Researcher: The target is a stress-response A/B barrel domain-containing protein from Triticeae.

Target sequence: MAEFKHLCMAKFKEGVVVEDIIQELTKLAAELDTVKYFGWGKDVLNQEALTQGFTHVFVMTFASAEDLAACMGHEKHTAFAATFMAALDKVVVMDFPLVFVKPAPPLA

Starting nanobody, numbered sequentially: QLQLVESGGGLVQAGGSLRLSCTASGSIVAGGWFRQGPGKEREFVAYINLSGDGHYYADSVKGRFTISRDNAKNTLYLQMNSLKSEDTAVYYCAALAGDPSNNVVWGKGTRVTVSS

The two are predicted to dock like this:
Amino acid sequence: MAEFKHLCMAKFKEGVVVEDIIQELTKLAAELDTVKYFGWGKDVLNQEALTQGFTHVFVMTFASAEDLAACMGHEKHTAFAATFMAALDKVVVMDFPLVFVKPAPPLA
Amino acid sequence: QLQLVESGGGLVQAGGSLRLSCTASGSIVAGGWFRQGPGKEREFVAYINLSGDGHYYADSVKGRFTISRDNAKNTLYLQMNSLKSEDTAVYYCAALAGDPSNNVVWGKGTRVTVSS
């Protein structure tokens, strides 16, 4: 079964309470039936030349490109996107079908 | 570097209308309008996505304000109708740049004063 990913890398404006944004996005992901999985992480590498100043990654998983498009057009997502954009210095977004190339080891 | 210039602000009587423009030096992906009233923090007003079919408004302006865009002119608009004294603020345009910088860029603002 193919998985479609919506990946967002963010650098937030100074003074932003990122925890509030993460809580809002987590709530949104739980409310939207098209989102199969949602996860996020904060960079621990701490090497700005490699991270280019981005600090957080957010990933939504969809069953198809159609479900991703439906999520992006949803009124609740559009409302969140406005708040999110205002909190950012910069952002990168990528949408892609995930290709699995290292399967889990067989069970003993 | 993407630059945004707002225009169209001014003095208007309550119940009147104004149209704000935000002209970008290049293409934009998504954009919006924000405002800061006297003694208040900056607040969200309106948002529009790349295609123009996704838009969202703050409850305080819904039904009175309309955001739109003209991608050929790299311009966002805010049509403000039925203006109230509470709408008095400096209005700022913000946009996600359509170039590889990935920056969210802000204009320097245009002042709107609504008099009774």

Modeller: All structures and binding effects here are computed estimates, untested by experiment.

Researcher: What does mutating the binder's asparagine 102 to glycine do?

Modeller: Predicted binding is improved, and this mutant becomes the template for further mutations. Asn102, in the binder's CDR3 loop, forms a backbone-to-backbone hydrogen bond with target Val91 and rests against Val92. Glycine loses the Val92 contact but keeps the bond, which its flexibility may accommodate with less strain.

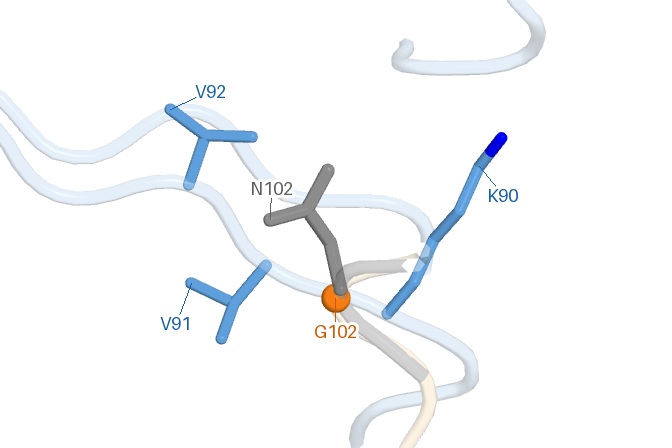
Asparagine 102 to glycine, with the old residue gray, the new one orange, and target Lys90, Val91 and Val92 blue. Each close-up shows one of several predicted models, with close polar atoms joined by dashes; some don't hold up in repeat predictions, and the text doesn't count them.

Researcher: And asparagine 103 to tyrosine with valine 104 to glutamine?

Modeller: Predicted affinity falls sharply. Binder Asn103 only grazes target Asp89 and Lys90, but Val104 nestles against Met85, Leu88 and Asp89, with a backbone hydrogen bond to Asp89. Polar glutamine may suit that largely greasy spot badly, though the mutant has no reliable pose and either mutation could be responsible.

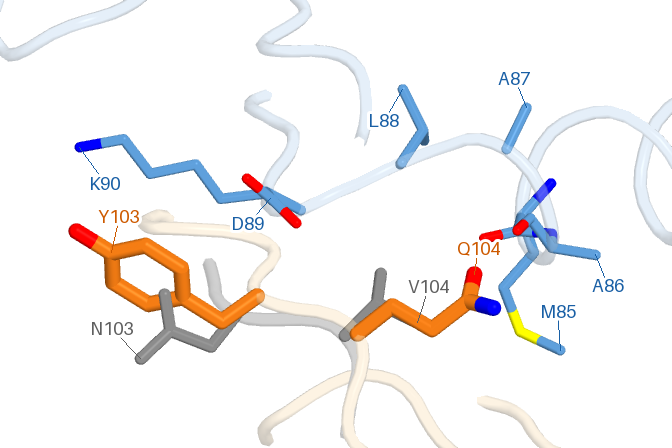
Asparagine 103 to tyrosine and valine 104 to glutamine, overlaid on the template's pose near target Met85, Leu88, Asp89 and Lys90.

Researcher: What about tyrosine 56 to leucine?

Modeller: It is a much poorer predicted binder. Tyr56, just past the binder's CDR2, lies against the target's helical Thr78 and Ala79. With leucine the placement becomes uncertain, suggesting that hydrophobicity alone is insufficient here.

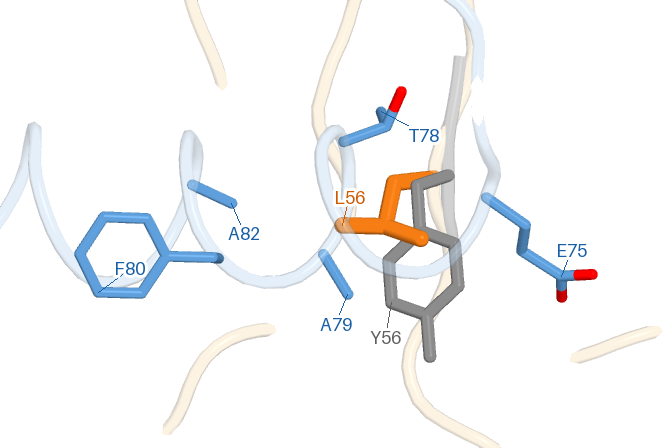
Tyrosine 56 to leucine, overlaid on the template's pose beside target Thr78 and Ala79.

Researcher: How does valine 104 to methionine fare?

Modeller: It ranks far worse, with no dependable pose. Methionine is also hydrophobic, so the spot by target Met85 and Leu88 probably prefers valine's short, branched shape to a long, flexible chain.

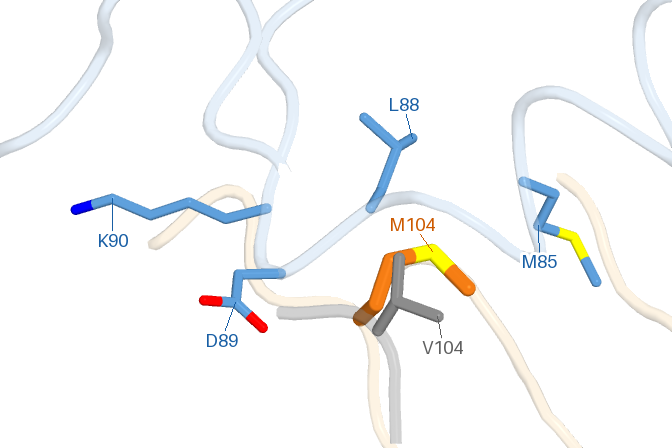
Valine 104 to methionine, near target Met85, Leu88 and Asp89.

Researcher: Alanine 30 to leucine, together with asparagine 103 to glutamate?

Modeller: The modelled interaction gets much weaker. Ala30, in the binder's CDR1, brushes target Met85, while Asn103 skims Asp89 and Lys90. Leucine might crowd the interface, or glutamate might repel Asp89, but without a trustworthy structure both remain guesses.

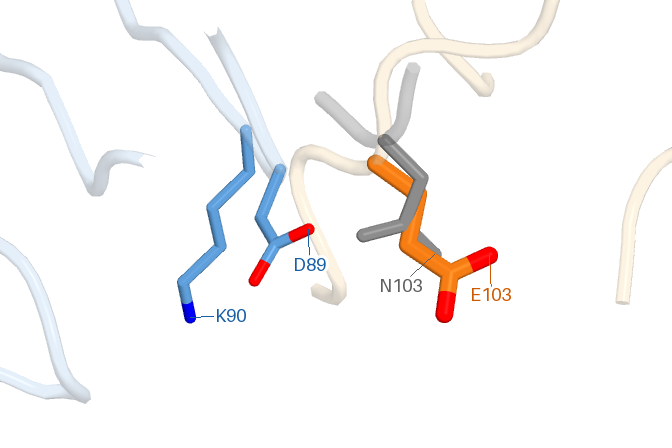
Asparagine 103 to glutamate, beside target Asp89 and Lys90.

Researcher: What happens with alanine 95 to methionine and valine 104 to histidine?

Modeller: Predicted binding is greatly reduced, and no clear pose emerges. Binder Ala95 has only marginal contact with target Met85. Histidine's polar ring may fit poorly where valine meets Met85 and Leu88, although the added bulk at 95 could also matter.

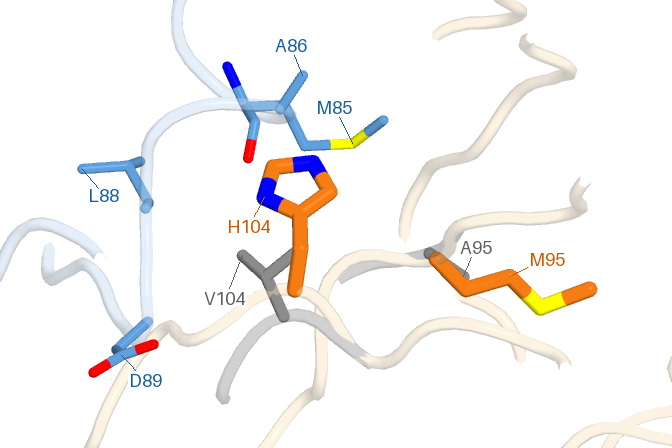
Alanine 95 to methionine and valine 104 to histidine, overlaid on the template's pose near target Met85 and Leu88.

Researcher: And tyrosine 47 to valine with serine 101 to methionine?

Modeller: That pair ranks far worse and cannot be placed reliably. The binder's framework Tyr47 spans Thr78, Ala81, Ala82 and Met85 on the target's helical face, whereas Ser101 hardly reaches Lys90. Losing the broad ring is a plausible cause, but it is not isolated here.

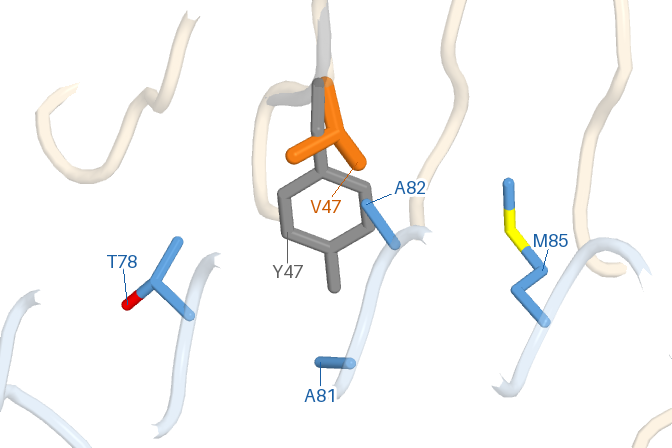
Tyrosine 47 to valine, overlaid on the template's pose against target Thr78, Ala81, Ala82 and Met85.

Researcher: How about glycine 31 to serine plus tyrosine 56 to arginine?

Modeller: Predicted affinity falls steeply, leaving the pose uncertain. Binder Gly31 lightly touches target Met85, and serine may restrict its loop. Arginine brings a charge to the uncharged Thr78 and Ala79 patch, which could also be costly.

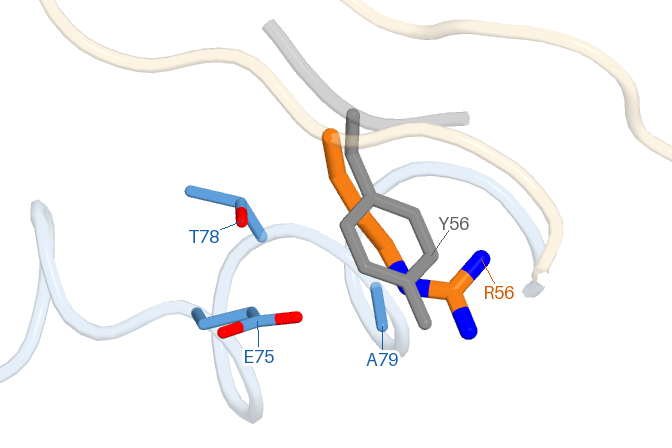
Tyrosine 56 to arginine, near target Glu75, Thr78 and Ala79.

Researcher: What does valine 104 to asparagine give?

Modeller: A far poorer predicted binder, with no settled placement. Asparagine is close to valine in size, so the likely problem is burying a polar amide against target Met85 and Leu88.

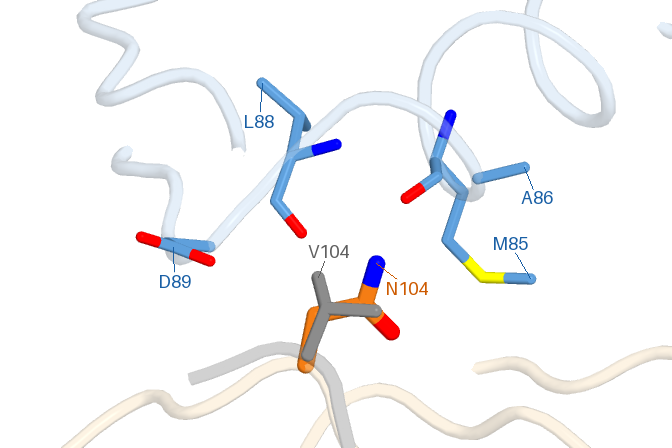
Valine 104 to asparagine, overlaid on the template's pose by target Met85, Leu88 and Asp89.

Researcher: Glycine 31 to phenylalanine with valine 104 to lysine?

Modeller: Predicted binding is reduced. Binder Phe31, like glycine, only grazes target Met85. Lys104 keeps the backbone bond to Asp89 but replaces valine's packing with hydrogen bonds to the backbones of Met85 and Leu88. Elsewhere, binder Asn49 gains a hydrogen bond to the backbone of target Met72, the backbone of binder His55 bonds to Thr78, and binder Tyr56 reaches Ala82. Binder Trp106, however, loses Ala86. The new contacts apparently fail to repay the lost hydrophobic packing.

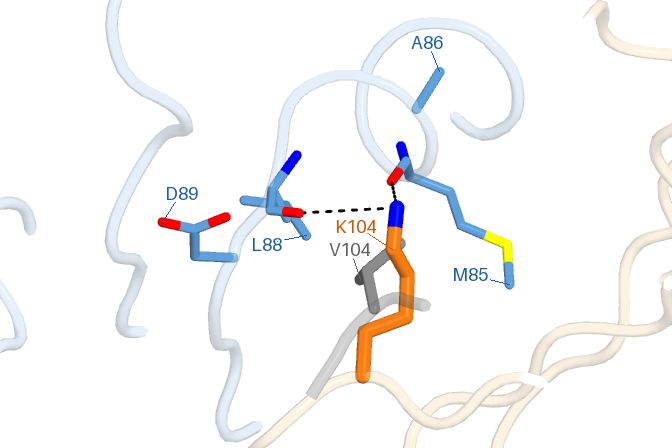
Valine 104 to lysine, with target Met85, Ala86, Leu88 and Asp89.

Researcher: What about tyrosine 47 to arginine and tyrosine 56 to asparagine?

Modeller: The modelled interaction gets far weaker, and its geometry is unresolved. Both binder rings lie along the target helix around Thr78, and these more polar replacements probably cover its small, mostly nonpolar side chains poorly.

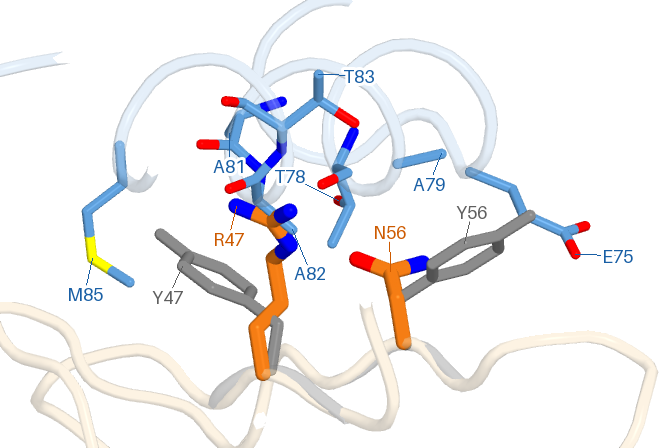
Tyrosine 47 to arginine and tyrosine 56 to asparagine, overlaid on the template's pose along target Thr78, Ala79, Ala82 and Met85.

Researcher: And glycine 31 to methionine with tyrosine 47 to phenylalanine?

Modeller: This mutant ranks much worse and lacks a credible pose. Phenylalanine retains the ring that covers the target helix, so either the tyrosine hydroxyl matters or methionine is disruptive near target Met85. The contacts do not settle which.

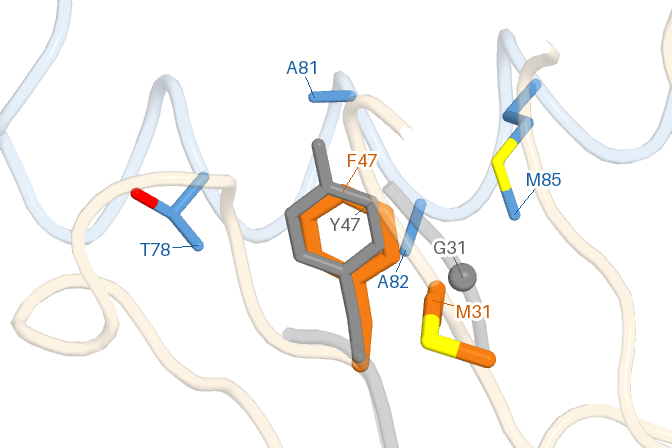
Glycine 31 to methionine and tyrosine 47 to phenylalanine, near target Thr78, Ala81, Ala82 and Met85.

Researcher: How do alanine 30 to tyrosine and histidine 55 to leucine fare?

Modeller: Predicted affinity falls a long way, with no reliable placement. Binder Ala30 and His55 merely brush target Met85 and Thr78, respectively, and such faint contacts do not explain the loss.

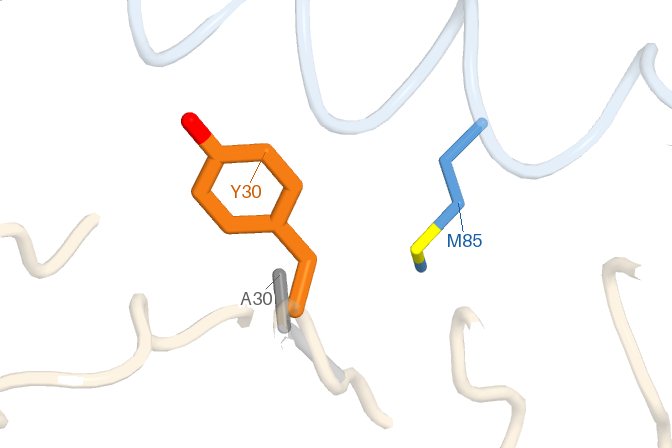
Alanine 30 to tyrosine, overlaid on the template's pose beside target Met85.

Researcher: What about glycine 52 to threonine with tyrosine 56 to alanine?

Modeller: It is a better predicted binder, and both mutations join the template. Binder position 52, in CDR2, makes no lasting target contact before or after. Ala56 still sits against target Thr78 and Ala79, so the ring is dispensable in this setting. The contacts do not explain why tyrosine and alanine serve where leucine does not, and the gain could come from either mutation.

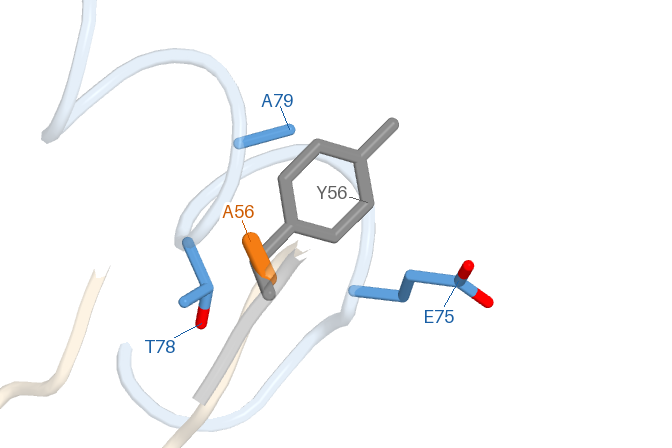
Tyrosine 56 to alanine, near target Glu75, Thr78 and Ala79.

Researcher: Glycine 32 to methionine plus leucine 96 to tyrosine?

Modeller: Predicted binding is heavily reduced. Binder Gly32 skims target Met85, and Leu96 in CDR3 leans on Val91 of the target strand. Both replacements add bulk and may crowd the interface, though the pose is too uncertain to tell.

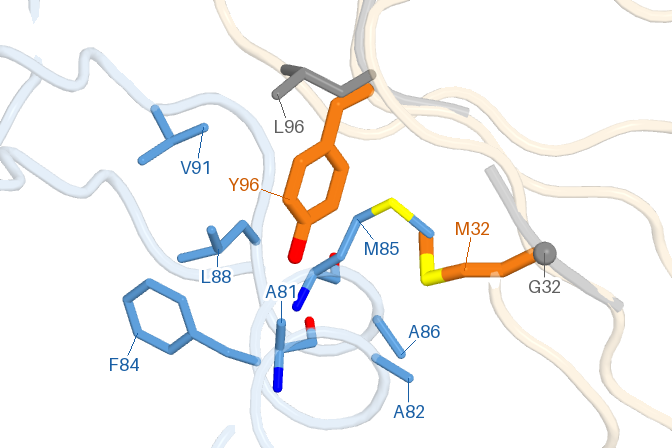
Glycine 32 to methionine and leucine 96 to tyrosine, overlaid on the template's pose near target Met85, Leu88 and Val91.

Researcher: And serine 51 to arginine with alanine 94 to tyrosine?

Modeller: Predicted affinity rises, so the template takes both. Ala94, at the base of the binder's CDR3, scarcely reaches target Met85. Tyr94 presses against Met85 and Ala86 and hydrogen-bonds to the backbone of Ala82. Arg51 just grazes target Met72, where serine has no steady contact. Binder Ala30 and Leu96 now also pack against Met85, while Phe34 gives it up, and binder Phe44 gains Thr83. Tyrosine's combination of ring and hydroxyl seems the likelier contributor, but neither mutation appears alone.

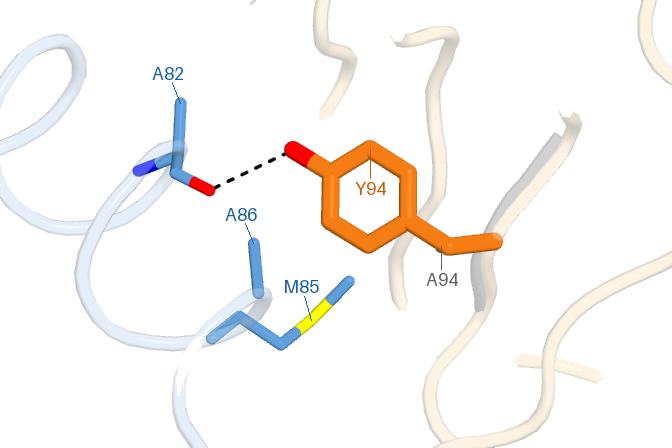
Alanine 94 to tyrosine, with target Ala82, Met85 and Ala86.

Researcher: What does leucine 96 to histidine do?

Modeller: The modelled interaction gets much weaker, with no convincing pose. The template's Leu96 touches both Met85 and Val91 of the target, and a flat, polar ring probably matches these greasy side chains less well.

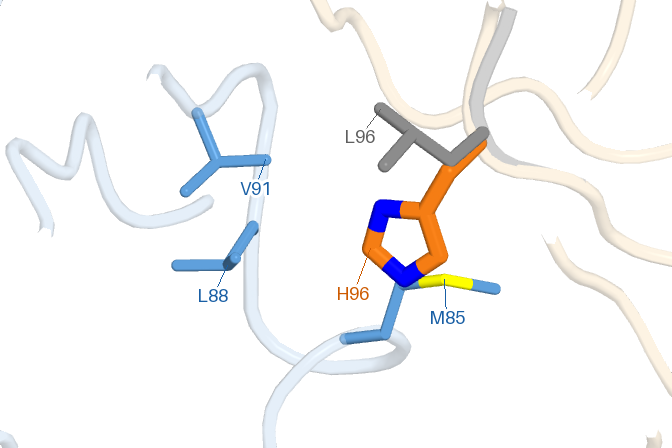
Leucine 96 to histidine, overlaid on the template's pose near target Met85, Leu88 and Val91.

Researcher: Which design ranks best overall?

Modeller: The template carrying serine 51 to arginine, glycine 52 to threonine, tyrosine 56 to alanine, alanine 94 to tyrosine and asparagine 102 to glycine. It is a far better predicted binder than the start, with a confidently modelled interface.

Its sequence: QLQLVESGGGLVQAGGSLRLSCTASGSIVAGGWFRQGPGKEREFVAYINLRTDGHAYADSVKGRFTISRDNAKNTLYLQMNSLKSEDTAVYYCYALAGDPSGNVVWGKGTRVTVSS

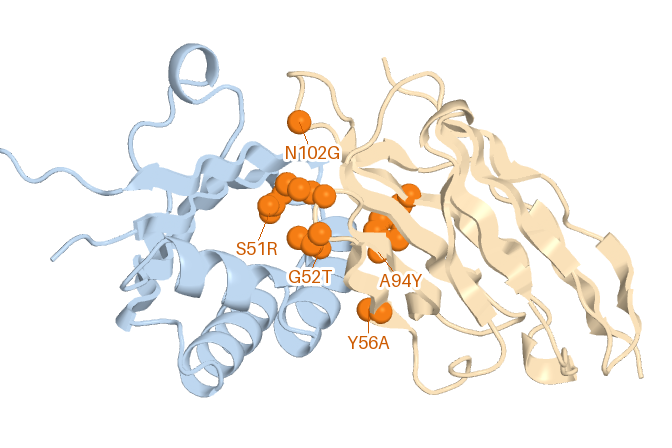
The whole final complex, with the target pale blue, the binder pale orange and side chains differing from the start as orange spheres.

Researcher: What does this target want from a binder?

Modeller: The predictions favor hydrophobic cover over its helical face, centered on Met85, plus backbone hydrogen bonds from binder Val104 and Gly102 to Asp89 and Val91 on the adjoining strand. In the binder, that means compact valine at 104, flexible glycine at 102, aliphatic leucine at 96 and probably tyrosines at 47 and 94, though those two change only in paired mutants. Binder Ala30, Phe34, Phe44 and Trp106 complete the cover, and alanine suffices at 56 alongside Thr52.

They disfavor polar or longer side chains at 104, histidine at 96 and leucine at 56. Every mutant that enlarges positions 30 to 32 also ranks worse, always with a second mutation present. Binder Arg42 lies near target Lys13, a pairing of like charges that may be worth avoiding, although no mutant tests it.